# Nanobody design against a DUF3828 domain-containing protein

Target, a DUF3828 domain-containing protein from Alphaproteobacteria: MAPTETPKAYIERVFASYHSPSFNSLDHPGRYFAPKLVAAIAEDARLAGGEVGYLDGDPVCQCQDPAGLHAIVRQVTQQGRDAAKVRVSIAFTGEKPRTATFTLVRTKGGWRIADVSSSGEPSLLTALQTSNRKRAGKK

Starting binder, a 116-residue nanobody (VHH): QVQLVESGGGLVRTGGSLRLSCAASGSILKNYSVKWYRQAPGLQREWIATIRRRRSNDYASSVEGRFTGSRENEETVYLYLNNLEPEDTAVYYCEVYVRQSRVRYWGQGTQVTVSS

The predicted pose of the binder on its target:
């Protein structure tokens, strides 16, 4: 059995991916996000029809341009073996830091981001699901 | 090509107010965050605000509480400058980075001059 990656190590590894200038967590959502969030992201993109939908940037870096990104894990709250919350300070060169909290769940393929909380948006999953329902025009 | 146009600069006394505008055609401002920078003579360009679509805005410590960004329509983002100080004298720029094309757009700048 492979060594168990900690929630902190997982988040740090995901943020290290931004060393590549072309990295975007949304290019392969199943690698980073849990199934319900993957489905909500996919539906947002489908409803947008090639335009910008609810998501206007990369929800991991909290950004459109990852250049100059510096991320620091500030707090880890682990709830048993298979769930954790990781609070991250996200900053770009010369700018004020923002805080985001990543809700992680452990799957058979390792940790995945199940939700993201940031200032003004307590749950990305809920925001996406609400936007998707309204935009589908079925009300 | 997209062109950003800042306007609303001018000369005001200490304690005065101005409203800066960042305008563009099309959906650029509707769809993307807008950043504001300023550059005082002899200094490097300084980030001062990020005006988001759906989430709270961020401000540099030097302007927080005095400057406020808003979106009034799909083509314009505003930056309200209140309680201006001589140290706020600078050329103010707006900037948008378009992720899909990886292109950064800048305006030409608008001069703000604060007299004592």
């Amino acid at each position: 059995m492979a060594p168990t990656e900690t929630p902190k190590a997982y988040i740090e590894r995901v943020f290290a991916s931004y060393h590549s200038p072309s990295f975007n967590s949304l290019d392969h959502p199943g690698r980073y996000f849990a199934p319900k969030l993957v489905a909500a992201i996919a539906e947002d993109a489908r409803l947008a029809g090639g335009e910008v939908g609810y998501l206007d940037g990369d929800p991991v870096c909290q950004c459109q341009d990852p250049a100059g990104l510096h991320a620091i894990v500030r707090q880890v709250t682990q709830q048993g073996r298979d769930a954790a919350k990781v609070r991250v300070s996200i900053a770009f060169t010369g700018e004020k830091p923002r805080t985001a909290t990543f809700t992680l769940v452990r799957t058979k393929g390792g940790w995945r981001i199940a939700d993201v909380s940031s200032s003004g948006e307590p749950s990305l999953l809920t925001a996406l699901q609400t936007s998707n329902r309204k935009r589908a025009g079925k009300k | 090509q997209v062109q950003l146009v800042e306007s609303g600069g001018g000369l005001v006394r200490t304690g005065g107010s101005l409203r800066l505008s960042c305008a563009a055609s099309g959906s650029i401002l509707k769809n993307y965050s807008v950043k504001w920078y300023r550059q005082a003579p002899g200094l490097q360009r300084e980030w001062i605000a990020t005006i988001r679509r759906r989430r709270s805005n961020d401000y540099a410590s030097s302007v927080e509480g005095r400057f406020t960004g808003s979106r009034e329509n799909e083509e314009t983002v505003y930056l309200y400058l209140n309680n201006l100080e001589p140290e706020d004298t600078a050329v103010y720029y707006c900037e948008v980075y378009v992720r899909q094309s990886r292109v950064r757009y800048w305006g030409q700048g608008t001069q703000v001059t604060v007299s004592s």

The site consisted mostly of target loops, including Gly50 to Gly57, Gln62 to Ala67 and Thr93 to Lys96. It offered several acids (Asp56, Asp65, Glu95, Glu121), the basic Lys96 and Arg98, and uncharged side chains such as Val52 and Gln64. Residues are numbered sequentially along each chain, without an antibody numbering scheme. All structures and outcomes described here were computed, and none was measured in an experiment.

## CDR2 and the CDR3 edge

Round 1 tested D58K, which scored far below the starting design. The binder's Asp58, in CDR2, had lain against target Arg98 and formed a salt bridge with it. The lysine variant could not be placed with confidence, plausibly because an attractive charge pair had become a repulsive one.

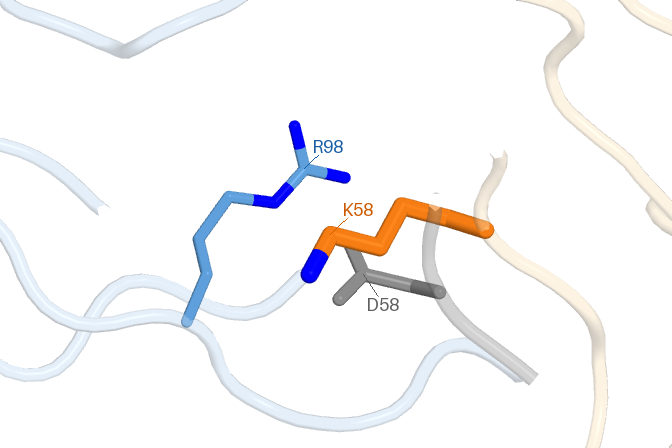
D58K beside target Arg98, with the old side chain in gray, the new one in orange and target residues in blue. These views use one predicted model apiece and draw its polar contacts as dashes; only those that persist from model to model count as bonds in the text.

In round 2, Y32F/R52L/Y59S was predicted to impair binding. The binder's Tyr32 (CDR1) had rested on target Gln64. In CDR2, Arg52 had lain against target Arg98 despite their like charges, and Tyr59 had only grazed target Lys96. No reliable complex emerged, and the loss could not be assigned to one mutation.

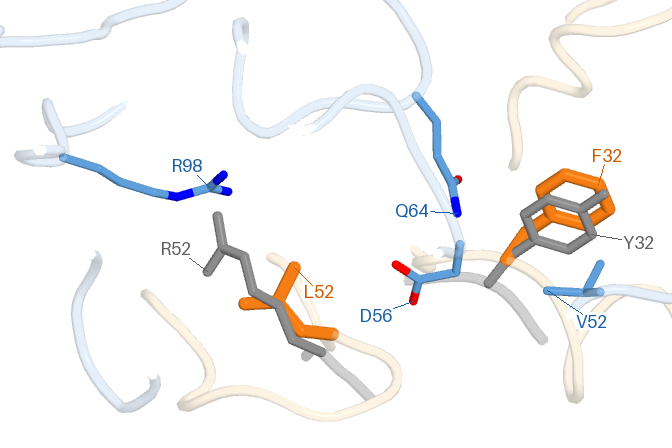
Y32F and R52L with target Val52, Asp56, Gln64 and Arg98.

R102T, in round 3, scored about level with the starting design and was not kept. Arg102 in the binder's CDR3 had leaned on target Ser22, whereas the shorter threonine made no lasting contact. That contact apparently contributed little at this stage.

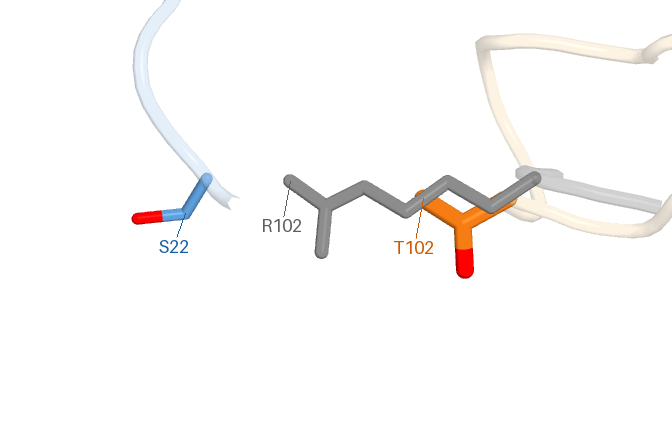
R102T near target Ser22.

Round 4 tried Y59L, which left predicted binding essentially unchanged. Where the binder's tyrosine had brushed target Lys96, the leucine variant made a backbone hydrogen bond to it. The extra bond brought no evident benefit, and the starting sequence remained the working design.

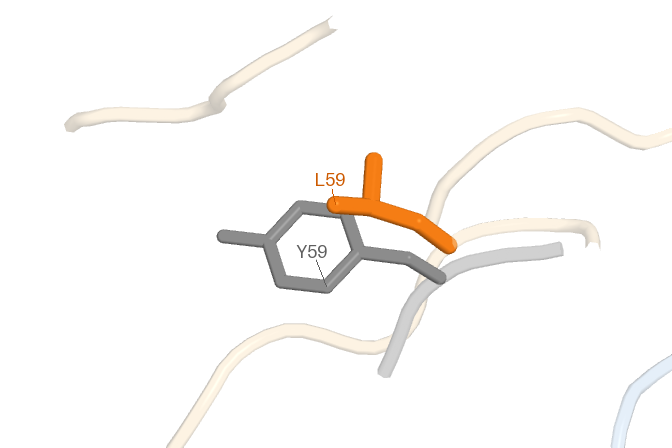
Y59L, with no target residue close enough to be drawn.

## The residues facing target Gln64 and Glu95

K35P/S56R/Y97M, in round 5, was far less likely to bind, by the model. The binder's Lys35 (CDR1) had formed a salt bridge with target Glu95, its Ser56 (CDR2) had hydrogen-bonded to target Ser119, and its Tyr97 (CDR3) had covered target Gln64 and Asp65. The variant had no dependable placement. Losing the salt bridge or the aromatic ring could have mattered, as could proline's restriction of the backbone.

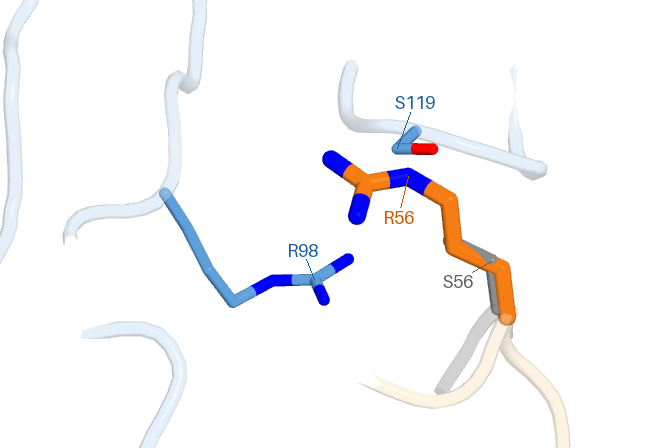
S56R, overlaid on the earlier design's pose, with target Arg98 and Ser119.

Round 6 combined T50K/Y97G/R102Q and scored far below the working design. The binder's Thr50 (CDR2) had been at the fringe of target Glu95, while its Tyr97 and Arg102 had made the contacts already described. Again the model found no convincing complex. Glycine removed the whole side chain facing target Gln64 and Asp65, a plausible cost, although a long lysine at binder position 50 might also have been hard to fit.

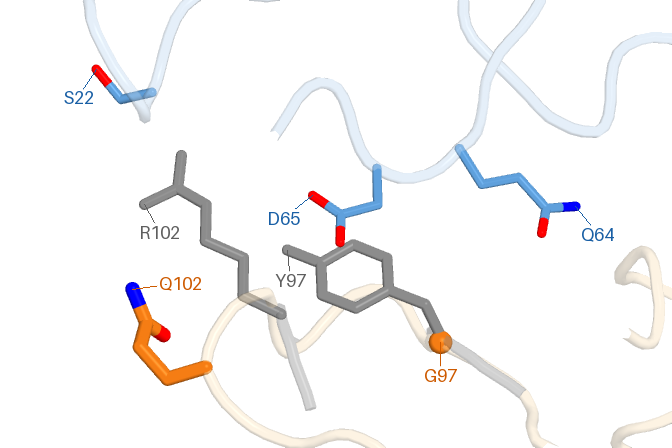
R102Q and Y97G, overlaid on the earlier design's pose, with target Ser22, Gln64 and Asp65.

In round 7, S56F/R99F was predicted to improve binding and became the working design. Binder position 56 lost its hydrogen bond to target Ser119 and made no steady contact as phenylalanine. In CDR3, Arg99 had hydrogen-bonded to the backbone of target Gln64, whereas Phe99 settled against target Val52, Asp56 and Gln64. The binder's Asn31 and Arg54 also gained backbone hydrogen bonds, to target Gln64 and Tyr54 respectively. A flat ring covering three residues seems the likelier source of the gain, but neither mutation was tested alone.

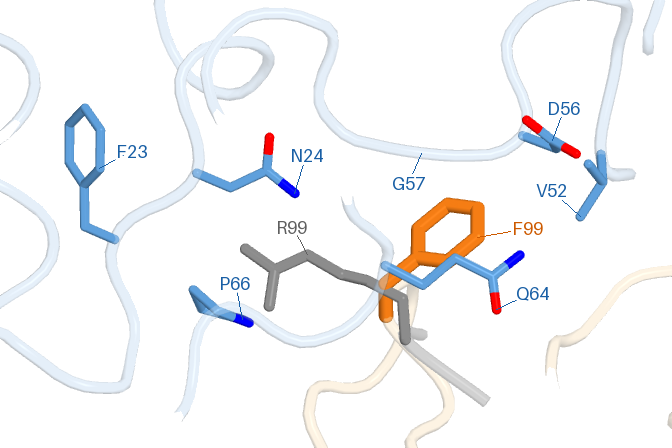
R99F among target Phe23, Asn24, Val52, Asp56, Gly57, Gln64 and Pro66.

T50D/R52Y/R102V, in round 8, scored far below this new working design. The binder's Arg102 had by then acquired a salt bridge to target Asp27 and a hydrogen bond to the backbone of target Ser22, neither available to a valine side chain. Aspartate at binder position 50 put an acid near target Glu95, while tyrosine at 52 removed a like charge near target Arg98. With no trustworthy structure for the variant, these effects could not be weighed.

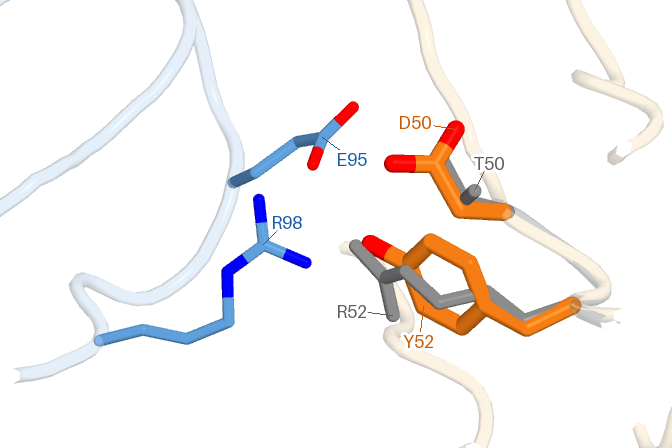
T50D and R52Y, overlaid on the earlier design's pose, with target Glu95 and Arg98.

Round 9 introduced N31L/Y32N/R52Y, which was less likely to bind, by the model. In the binder's CDR1, Leu31 still touched target Val52 but lacked Asn31's backbone hydrogen bond to target Gln64. Asn32 hardly reached target Gln64, where Tyr32 had covered both it and Val52. The binder's Tyr52 gained a hydrogen bond to target Arg98, but its Ser33 and Arg55 lost their bonds to target Gln64 and Glu121. A looser hold by CDR1 may have outweighed the relief of charge repulsion.

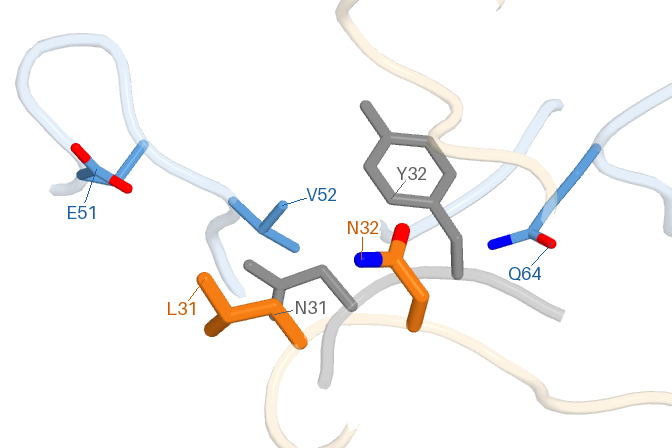
N31L and Y32N with target Glu51, Val52 and Gln64.

Round 10 tested T50W alone, and it was predicted to impair binding severely. The binder's threonine had scarcely met target Glu95, while the tryptophan pressed against target Arg98. Binder residues 31 and 33 both lost their backbone hydrogen bonds to target Gln64, though Ser33 made a different hydrogen bond to it. The binder's Lys35 also came near the like charge of target Arg98. The bulky ring probably pushed its neighbours out of position.

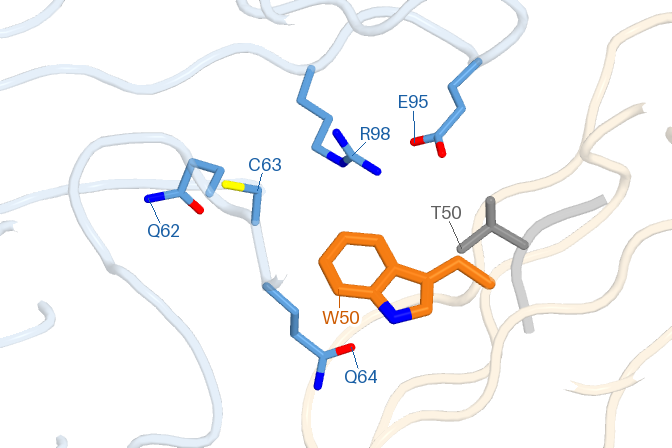
T50W with target Gln62, Cys63, Gln64, Glu95 and Arg98.

## Charged and polar positions in CDR1 and CDR2

N31S/R55W/F99L, in round 11, scored far below the working design. The binder's Ser31 preserved the contacts of Asn31. In CDR2, Trp55 lay against target Gln62 and Glu121, with a hydrogen bond to Glu121 replacing Arg55's salt bridge. The binder's Leu99 only skimmed target Asn24 and Gln64, giving up the broad contact of Phe99, and neighbouring Gln100 lost its hydrogen bond to the backbone of target Gly50. The missing ring and the missing charge were both reasonable suspects.

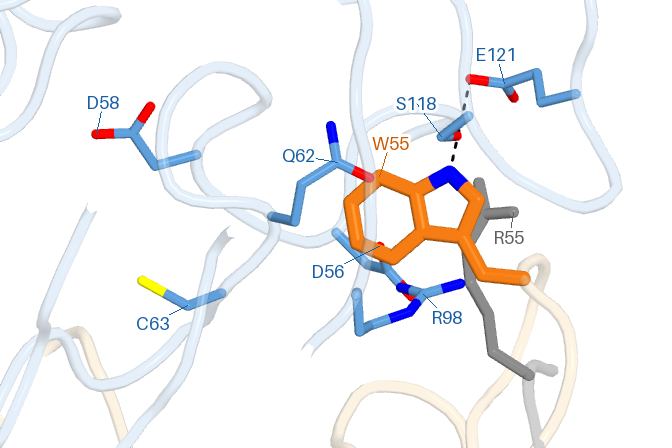
R55W with target Asp56, Asp58, Gln62, Cys63, Arg98, Ser118 and Glu121.

In round 12, N31D/F56H/D58S was more likely to bind, by the model, and was carried forward. The binder's Asp31 kept the contacts with target Val52 and Gln64, and its His56, like Phe56, had no stable partner. Binder Asp58 had by then only marginal contact with target Lys96 and Arg98, whereas Ser58 fitted against target Glu95. The binder's Arg55 gained a hydrogen bond to target Ser118, while its Lys35 lost the salt bridge to target Glu95. A small neutral residue may suit the mixed charges around binder position 58, but the gain belonged to the three mutations together.

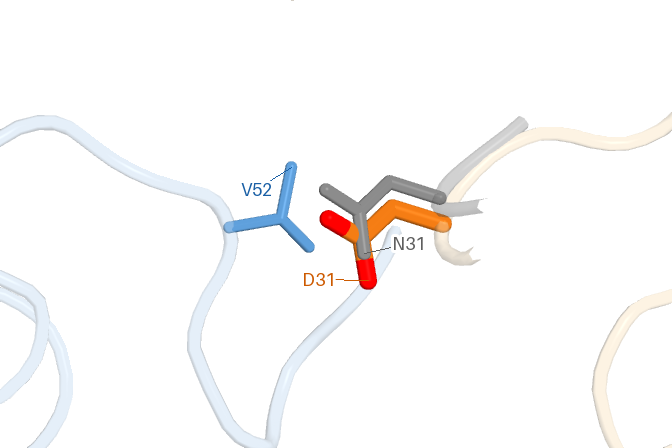
N31D next to target Val52.

Round 13 followed with S58R, which scored below the updated working design. The arginine kept the contact with target Glu95 and added a hydrogen bond to the backbone of target Lys96, but it brought positive charge close to target Arg98. The binder's Arg52 lost a salt bridge to target Glu95, and its Arg55 lost the bond to target Ser118. Together with round 1, this suggested that a long, basic side chain was poorly suited to binder position 58.

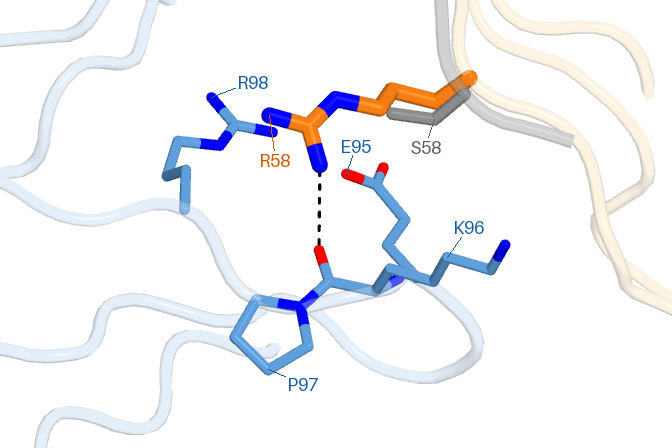
S58R with target Glu95, Lys96, Pro97 and Arg98.

D31L, in round 14, was predicted to impair binding by a wide margin. The binder's Leu31 retained both the contact with target Val52 and the backbone hydrogen bond to target Gln64, and its Tyr32 even gained contact with Gln64. The contacts therefore did not explain the drop, although leucine at this position had also been part of the lower-scoring variant in round 9.

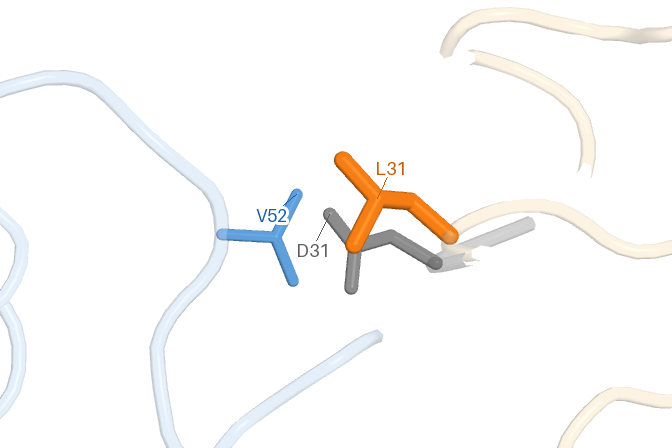
D31L next to target Val52.

Round 15 paired S33N/R54H and was less likely to bind, by the model. The binder's Asn33 (CDR1) kept the backbone hydrogen bond to target Gln64 and added packing against it. In CDR2, Arg54 had lain along target Tyr54, hydrogen-bonded to its backbone and formed a salt bridge with target Asp56. The shorter, mostly neutral histidine made only a glancing contact with that aspartate. This loss seemed the likelier cause, though the binder's Lys35 and Arg52 also changed contacts.

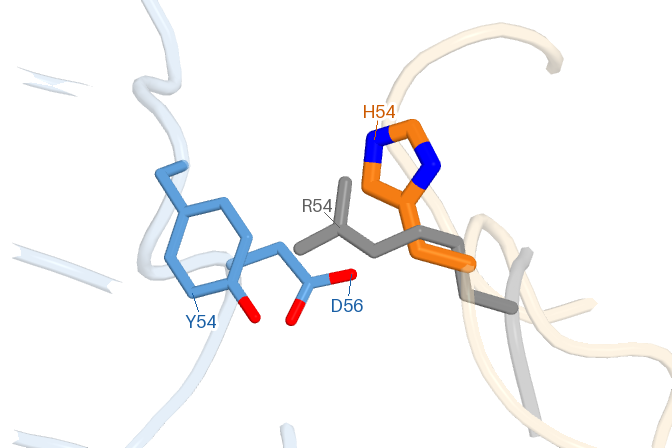
R54H with target Tyr54 and Asp56.

In round 16, S33D scored above the working design and replaced it. Like asparagine, aspartate at binder position 33 retained the backbone hydrogen bond to target Gln64 and added packing against it. The binder's Arg52 exchanged its salt bridge to target Glu95 for a hydrogen bond to the backbone of target Gln62. Closer contact with Gln64 may have helped, and the acid may also have steadied nearby basic residues of the binder.

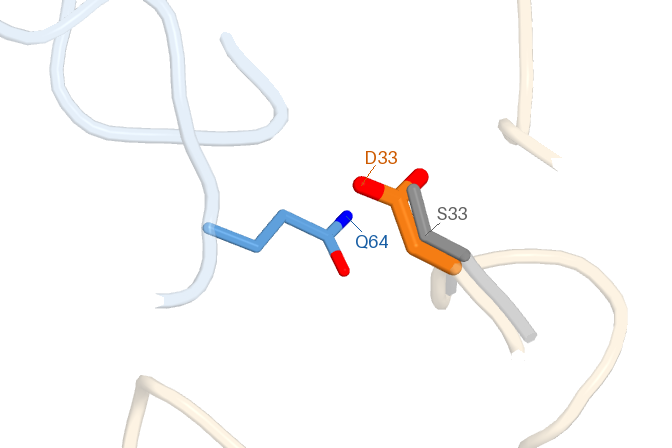
S33D against target Gln64.

## The whole interface

The round 16 design was the best overall. It carried N31D/S33D/S56H/D58S/R99F relative to the start, scored far above it and had a confidently predicted interface.

Final binder: QVQLVESGGGLVRTGGSLRLSCAASGSILKDYDVKWYRQAPGLQREWIATIRRRRHNSYASSVEGRFTGSRENEETVYLYLNNLEPEDTAVYYCEVYVFQSRVRYWGQGTQVTVSS

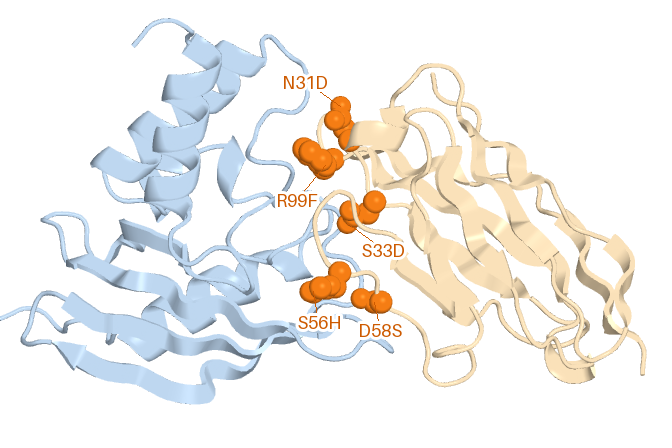
The final complex, with the target in pale blue, the binder in pale orange and side chains that differ from the start as orange spheres.

The predictions favored a binder that surrounded target Gln64. Binder Asp31 and Asp33 supplied backbone hydrogen bonds, and the rings of Tyr97 and Phe99 lay against it, with Phe99 also covering target Val52 and Asp56. The target's acids were met by basic binder residues: Arg53 and Arg54 at Asp56, Lys35 and Arg104 at Asp65, Arg55 at Glu121, and Arg102 at Asp27. Small hydroxyl side chains, the binder's Thr50 and Ser58, suited target Glu95, while the framework's Glu64 paired with target Lys96.

The clearest things to avoid, by the model, were lysine or arginine at binder position 58, tryptophan at 50 and leucine at 31. Variants that replaced the binder's Arg52, Arg54, Arg55, Tyr97 or Phe99 also scored lower, though always alongside other mutations. Overall, the predictions favored aromatic rings and short polar residues around target Gln64, arginines reaching the target's acids, and little bulk beside target Glu95 and Arg98.